A phenylalanine set on a helix, just after a pair of glycines, is the most distinctive residue of this site on L7Ae, an RNA-binding ribosomal protein from Bacillota. Glutamates, lysines and arginines lie around it.

Target sequence: MQDRILALLGIAARAGKIVSGGFSAEEAVRSRKARLVIIAKDAKNNTIKKFTDKCSFYKIPVCFYGSKDTLGHAVGREDRACVAVTDRGLAESIERLFEDLGKGGCDGNENQ

Starting design, a helical minibinder of 89 residues: SLYKEFLARKALRAEIESVFNSLLKDAQDKYPKITDDIIEDIEMEGYDKIEKIEKKYASTISKKTYKSIFNEFVKRFQAELEELKKKSN

The predicted pose of the binder on its target:
Amino acid sequence: MQDRILALLGIAARAGKIVSGGFSAEEAVRSRKARLVIIAKDAKNNTIKKFTDKCSFYKIPVCFYGSKDTLGHAVGREDRACVAVTDRGLAESIERLFEDLGKGGCDGNENQ
Amino acid sequence: SLYKEFLARKALRAEIESVFNSLLKDAQDKYPKITDDIIEDIEMEGYDKIEKIEKKYASTISKKTYKSIFNEFVKRFQAELEELKKKSN
């Protein structure tokens, strides 16, 4: 069975609902277009702090998953420390998969 | 006036370009090999600096005009970062 979270990220990417890269992901969070942010577990501490702080301010959930390599490949890119899902339905579906796995790393917010 | 708006847009472009050129030069000087991880760090630092510039011009330049200028420079800057990555390999 393939990784369901990475598979949904791939679907979201093909649907044009993924934003990644330092400029684009930060702008998606600031504009509140981001509905869910996923941070690679091997991301640098400054990346983790920046996105967790910004997402907390804008009430956007953050989940820790995969690696820079696996997140990048899932969204059709090279290494990606951070990806933002911009579609509410896909974001909710991915969050539900995190709940099913019983993993920590997702912050609650007002816009589940 | 139209002249004041023209000068403000010109100043905004100059400030953004100065930030990006400085980041590119620092990246070349600091890193013998440019990775995607380094590019993300550089982009995040660039975004913080550009956000401060946006605030400086917020009363003079509309958000629509700012976003158009920002997108133009980001596209160019990302291409330059990818070129640096290619040359460092």

Every structure and outcome here is computed, and no affinity has been measured. Each round mutates the running best, which at first is the starting design. Mutated residues always belong to the binder.

On helix 2, Asp36 hydrogen-bonds to the backbone of target Asp79 near the like-charged Glu78, and Glu40 to the backbone of target Ala81. Would Asp36Val/Glu40Ile help or hurt the predicted interaction? Hurt. The variant cannot be placed reliably on the target. Neither new side chain can hydrogen-bond, which may matter beside this polar loop.

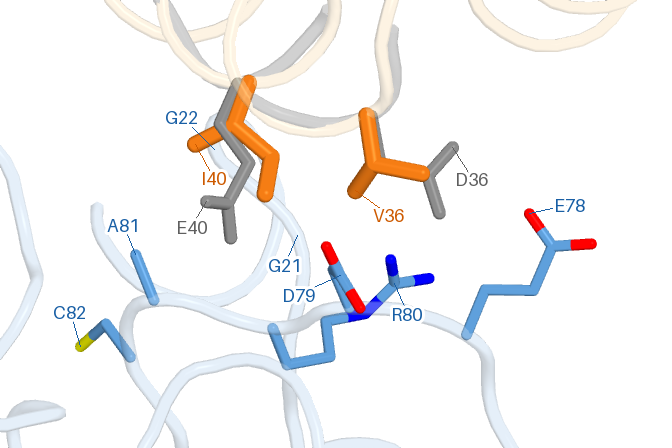
Asp36Val/Glu40Ile, laid onto the earlier pose near target Glu78, Asp79 and Ala81, with old side chains gray, new ones orange and target residues blue. The close-ups each come from a single predicted structure, whose polar contacts are dashed; the text follows the consensus of the predictions, so the two can differ.

Phe20 on helix 1 rests against the site's phenylalanine, target Phe23, while Glu43 on helix 2 hydrogen-bonds to the backbone of target Gly22 and Phe23. Before ordering Phe20Val/Glu43Tyr, should we expect better or worse binding? Worse; predicted binding drops. No dependable pose emerges. Valine may be too short to reach the ring, and tyrosine cannot copy a carboxylate's bonding.

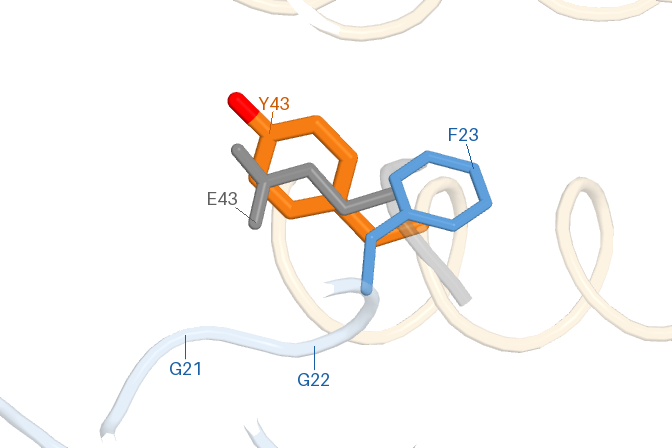
Glu43Tyr beside target Gly21, Gly22 and Phe23.

Phe6 on helix 1 makes no lasting contact, and Val74 on helix 3 leans on target Phe23. Is Phe6Leu/Val74Gly estimated to improve, impair or maintain binding? It likely improves it, and both mutations are kept. Leu6 stays out of contact and Gly74 only grazes the ring, but binder Phe70 now meets Phe23, while binder Glu40 and Gln78 hydrogen-bond to target Thr47 and Ser24. Removing the valine may let helix 3 settle closer, though neither mutation is tested alone.

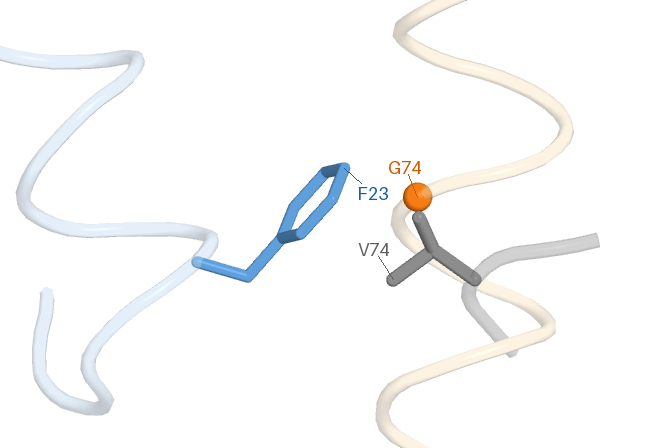
Val74Gly beside target Phe23.

Glu54 on helix 2 forms a salt bridge with target Arg30, and Lys67 on helix 3 brushes target Glu27 and Ser31. Is the interaction likely to be reinforced by Glu54Leu/Lys67His? No, it is likely undermined. The binder's placement becomes uncertain. Losing the charge that pairs with Arg30 is a plausible cause, though the histidine may contribute.

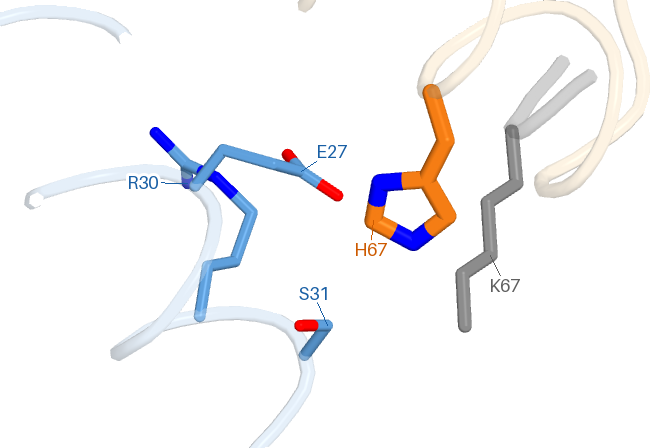
Lys67His near target Glu27, Arg30 and Ser31.

Glu43 lies against target Gly22 and Phe23, bonded to the glycine's backbone, and Lys85 on helix 3 pairs with target Glu78. Is Glu43Trp/Lys85Asn predicted to be a stronger or weaker binder than the running best? Much weaker. It finds no trustworthy pose. A bulky indole probably fits poorly against that backbone, and asparagine also gives up the salt bridge.

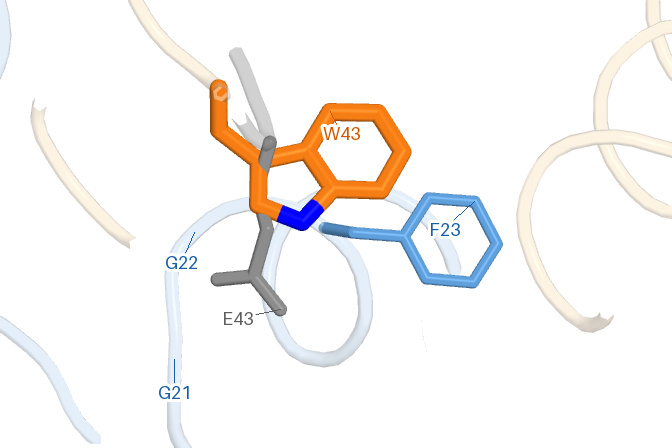
Glu43Trp beside target Gly21, Gly22 and Phe23.

With Glu43 still at that backbone and Glu82 on helix 3 lacking a steady partner, does Glu43Arg/Glu82Ala hold the modelled target more tightly? Seemingly not; its grip loosens greatly. Again the pose is unresolved. Exposed backbone amides at the start of a helix generally welcome a carboxylate, which could explain why tyrosine, tryptophan and arginine all fare badly here, although each comes with a second mutation.

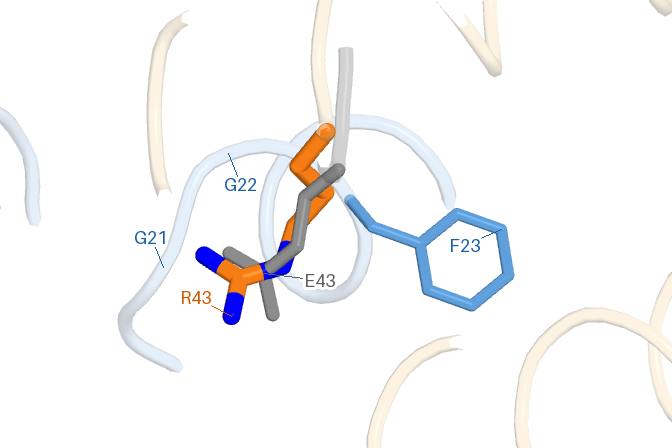
Glu43Arg beside target Gly21, Gly22 and Phe23.

Phe20 touches target Phe23. On helix 2, Tyr47 covers target Phe23, Glu26 and Glu27, hydrogen-bonding to the last, and Glu51 pairs with target Lys54. Would Phe20Trp/Tyr47Ile/Glu51Arg help or hurt in the prediction? Help, and all three go forward. Trp20 keeps the ring contact, and Ile47 fits against target Gly22, Phe23, Glu26 and Lys50. Arg51 bridges to target Glu26, despite lying near the positive Arg30 and Lys54. Binder Glu40 also gains bonds to target Lys44 and Lys68. A closer fit and better charge matching may both contribute, but the credit cannot be divided.

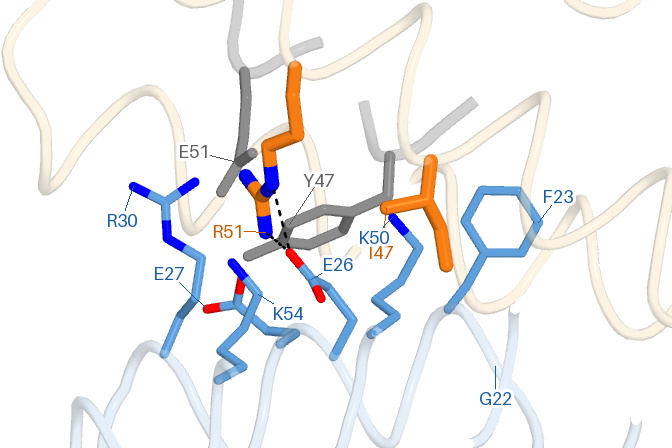
Tyr47Ile/Glu51Arg among target Gly22, Phe23, Glu26, Glu27, Arg30, Lys50 and Lys54.

Asn71 on helix 3 only skims target Glu27. For someone weighing an order, is Asn71Ala expected to bind better or worse? Neither, it is about the same, and the running best stands. Ala71 has no stable contact, and binder Met44 picks up target Asn46. The asparagine apparently adds little.

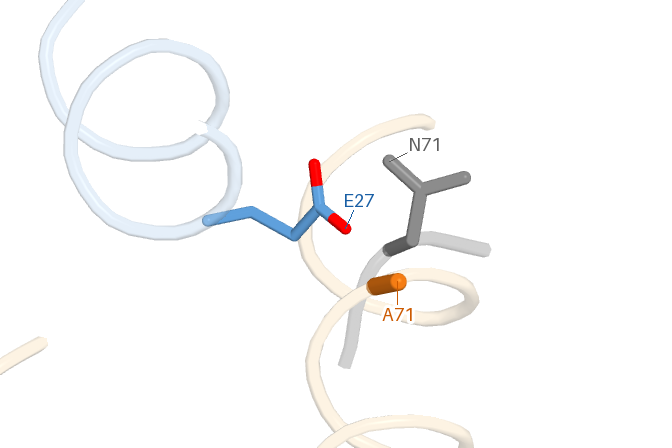
Asn71Ala near target Glu27.

Asp36 now presses against target Asp79, acid against acid. By estimate, does Asp36Thr improve, impair or maintain binding? It likely improves it, and the threonine stays. Thr36 hydrogen-bonds to Asp79 and contacts target Lys68. Elsewhere, binder Ile50 reaches target Phe23 and binder Arg51 pairs with target Glu27. Threonine probably relieves repulsion while offering a hydroxyl that the earlier valine lacked.

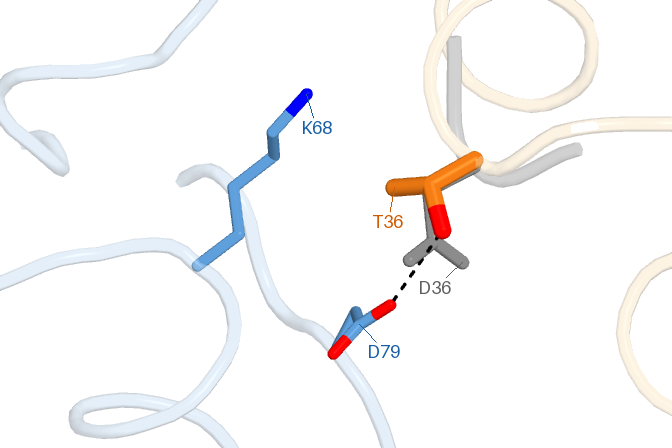
Asp36Thr with target Lys68 and Asp79.

Glu54 pairs with target Arg30, Phe77 on helix 3 contacts target Phe23, and Glu82 now pairs with target Arg80. Is Glu54Gln/Phe77Met/Glu82Ala likely to reinforce the interaction? No, it likely undermines it. Met77 still reaches the ring, but both salt bridges disappear, as does binder Gln78's bond to the Phe23 backbone. Neutralizing the acids that face these arginines may be the main cost.

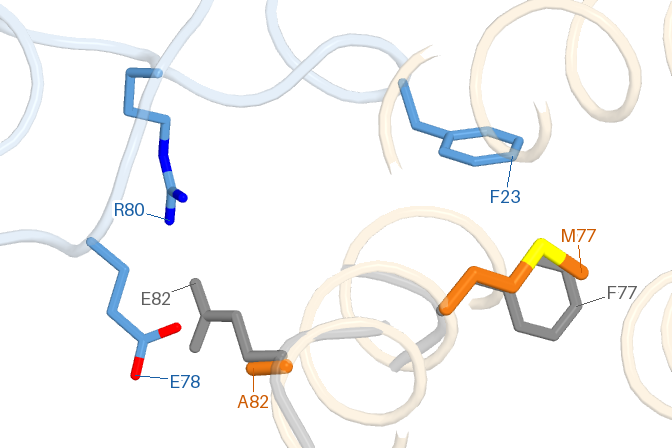
Phe77Met/Glu82Ala with target Phe23, Glu78 and Arg80.

Phe70 on helix 3 spans target Phe23 and Glu27. Does Phe70Val make a stronger or weaker predicted binder? Weaker. Val70 leaves Phe23 and hardly reaches Glu27, and binder Gln78 loses its bonds to the backbone of target Phe23 and Ser24. The large ring seems to help seat helix 3 as a whole.

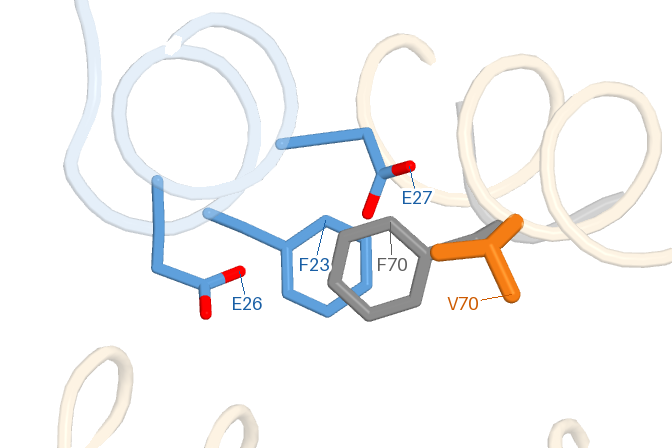
Phe70Val near target Phe23, Glu26 and Glu27.

Glu54 remains the partner of target Arg30. Does the Glu54Trp variant hold on more tightly in the model? Seemingly not; its grip is far looser. No credible pose is found. This lone mutation suggests that a large neutral ring is a poor substitute for an acid opposite the arginine.

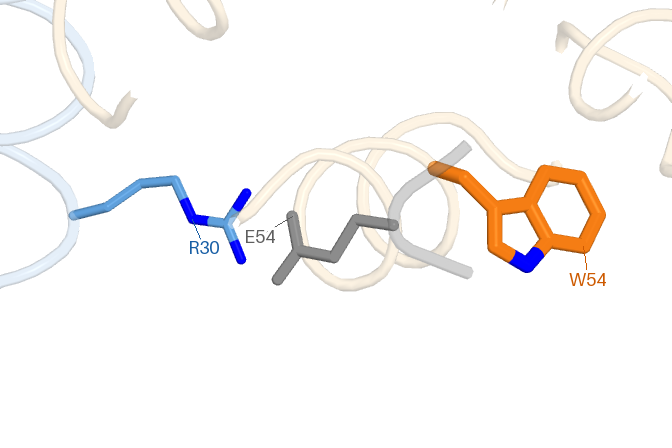
Glu54Trp, laid onto the earlier pose beside target Arg30.

On helix 2, Met44 lies across target Thr47, Lys50 and Phe51, while Gly46 makes glancing contact with target Phe23. Would Met44Gln/Gly46Val help or hurt the computed interaction? Hurt, and badly. Gln44 retains only Lys50. Val46 meets Phe23, but binder Trp20 loses it, and binder Glu40 loses its bond to the backbone of target Lys44. Glutamine may be too polar for its patch, and valine may crowd the space around the ring.

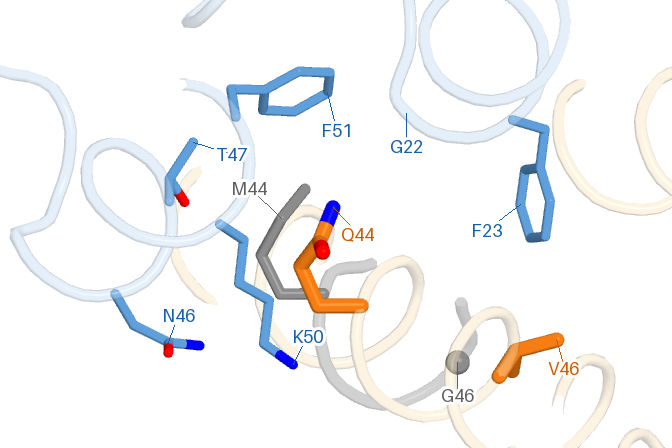
Met44Gln/Gly46Val with target Phe23, Thr47, Lys50 and Phe51.

Arg51 bridges to target Glu26 and Glu27, and Phe70 rests on target Phe23 and Glu27. If we ordered Arg51His/Phe70Leu, should we expect better or worse binding? Worse; the prediction drops. His51 merely brushes target Arg30 and Lys54, and Leu70 loses Phe23. Histidine is short and mostly neutral, and leucine covers less than phenylalanine, so either could be responsible.

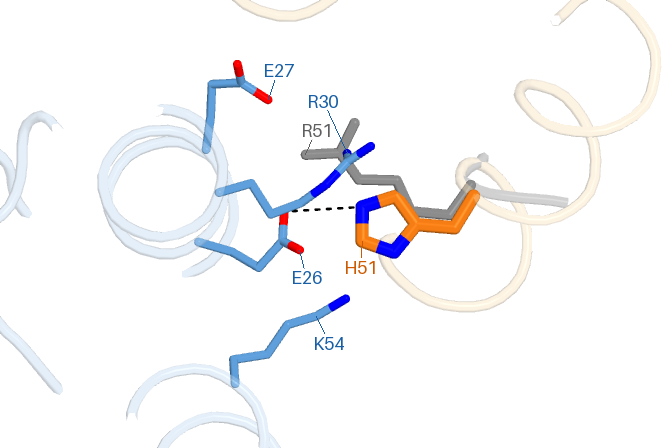
Arg51His among target Glu26, Glu27, Arg30 and Lys54.

Asp37 on helix 2 touches target Lys44 and pairs with target Lys68, while Phe70 still covers target Phe23. Would you estimate that Asp37Ser/Phe70Val improves, impairs or maintains binding? It likely impairs it. Ser37 hydrogen-bonds to Lys44 but gives up the salt bridge, and Val70 again falls short of the ring. Since Phe70Val is unfavorable alone, the serine's share is unclear.

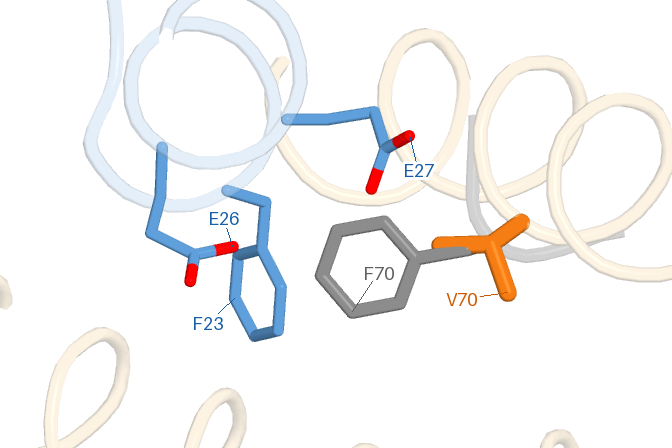
Phe70Val beside target Phe23, Glu26 and Glu27.

Is the interaction likely to be reinforced by Glu54Arg, at the acid that pairs with target Arg30? No, it is likely undermined, and severely. Arg54 puts a positive charge beside Arg30, and neighboring binder Arg51 loses its bridge to target Glu27. Together with the leucine, glutamine and tryptophan variants, this points to a need for negative charge here.

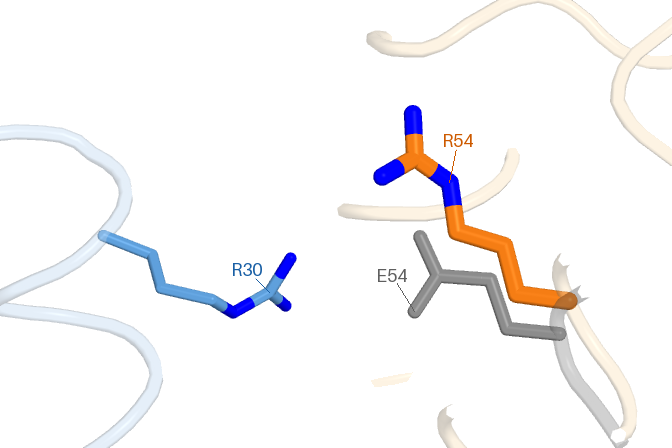
Glu54Arg facing target Arg30.

Lys67 now lies against target Glu27, which Asn71 only skims. Is Lys67Glu/Asn71Ala a stronger or weaker binder in the prediction? Stronger, and both mutations are adopted. Glu67 forms a salt bridge with target Arg30 despite sitting near Glu27, and Ala71 settles against Glu27. Binder Glu43 and Gln78 gain backbone bonds to target Phe23 and Gly22, respectively. Asn71Ala alone changed little on an earlier design, so the new acid probably matters more, though the two may cooperate.

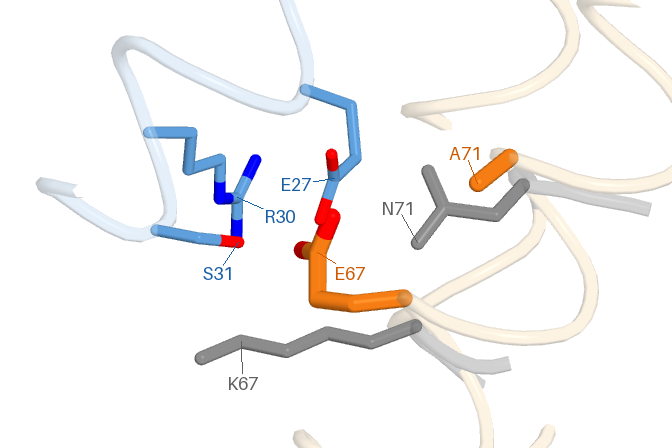
Lys67Glu/Asn71Ala with target Glu27, Arg30 and Ser31.

Asp37 pairs with target Lys68, and Gly74 sits just within reach of target Phe23. Does Asp37Ser/Gly74Arg grip the modelled target more tightly? Seemingly not; its hold weakens sharply. Ser37 loses the salt bridge. Arg74 contacts Phe23 and pairs with target Glu27, but binder Phe70 and Ala71 both lose Glu27. The long side chain may prop helix 3 away, consistent with the earlier gain when this position shrank.

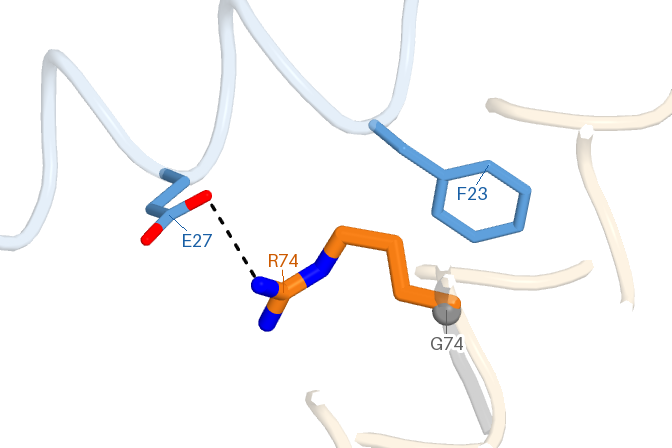
Gly74Arg near target Phe23 and Glu27, with the old binder laid onto the new pose.

Leu7 on helix 1 has no regular contact, Ile50 on helix 2 touches target Phe23, and Phe70 meets target Phe23 and Glu27. Would Leu7Lys/Ile50Met/Phe70Val help or hurt predicted binding? Hurt. Lys7 stays clear, and Met50 and Val70 keep their predecessors' partners, yet binder Arg51 and Glu67 lose their bridges to target Glu26 and Arg30. The contacts at the mutated positions do not explain this, though every variant that shrinks Phe70 fares worse.

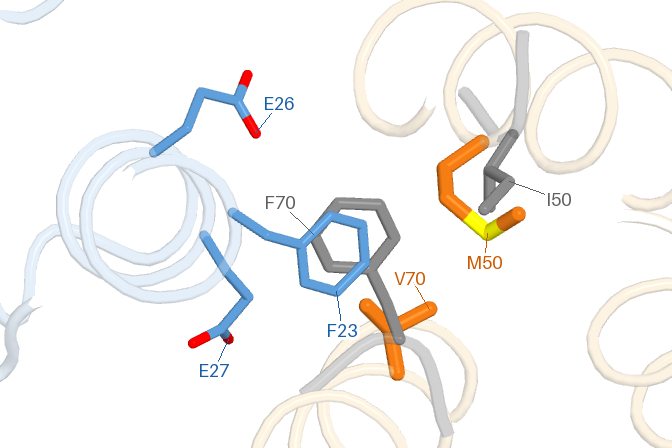
Ile50Met/Phe70Val with target Phe23, Glu26 and Glu27.

The best design overall carries Phe6Leu/Phe20Trp/Asp36Thr/Tyr47Ile/Glu51Arg/Lys67Glu/Asn71Ala/Val74Gly. It is predicted to bind far better than the starting design, with a confidently modelled interface.

Final sequence: SLYKELLARKALRAEIESVWNSLLKDAQDKYPKITTDIIEDIEMEGIDKIRKIEKKYASTISKKTYESIFAEFGKRFQAELEELKKKSN

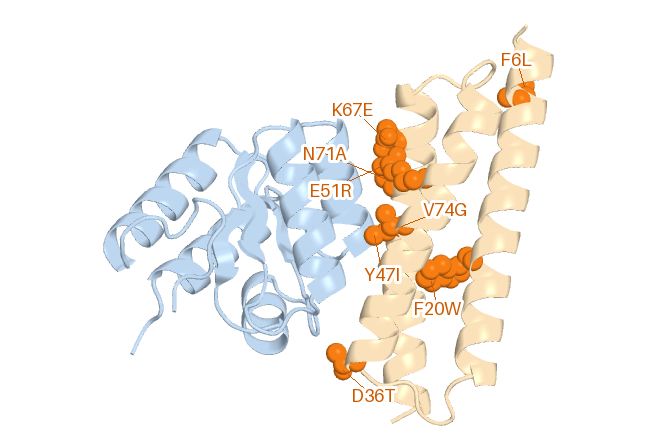
The final complex, with the target pale blue, the binder pale orange and side chains that differ from the start as orange spheres.

The predictions favor a binder that surrounds target Phe23 with hydrophobic side chains, here Trp20, Ile47, Ile50, Phe70 and Phe77, while leaving room with glycines at binder positions 46 and 74. Binder Glu43 and Gln78 supply hydrogen bonds to the target backbone around that ring, and binder Met44 covers target Thr47, Lys50 and Phe51.

Around this core, they favor matched charges: binder Glu54 and Glu67 opposite target Arg30, binder Arg51 opposite target Glu26, and binder Asp37, Glu40 and Asp41 by target Lys44 and Lys68. Binder position 36, near the target's acidic loop, does better with a small, neutral, polar side chain.

They disfavor removing the acid at binder position 54, shrinking Phe70, replacing Glu43 with a bulky or positive residue, and filling the spaces at 46 and 74. The evidence is most direct for positions 36, 54 and 70, where single mutations shift the predicted outcome; the rest is inferred from combined mutations and modelled contacts.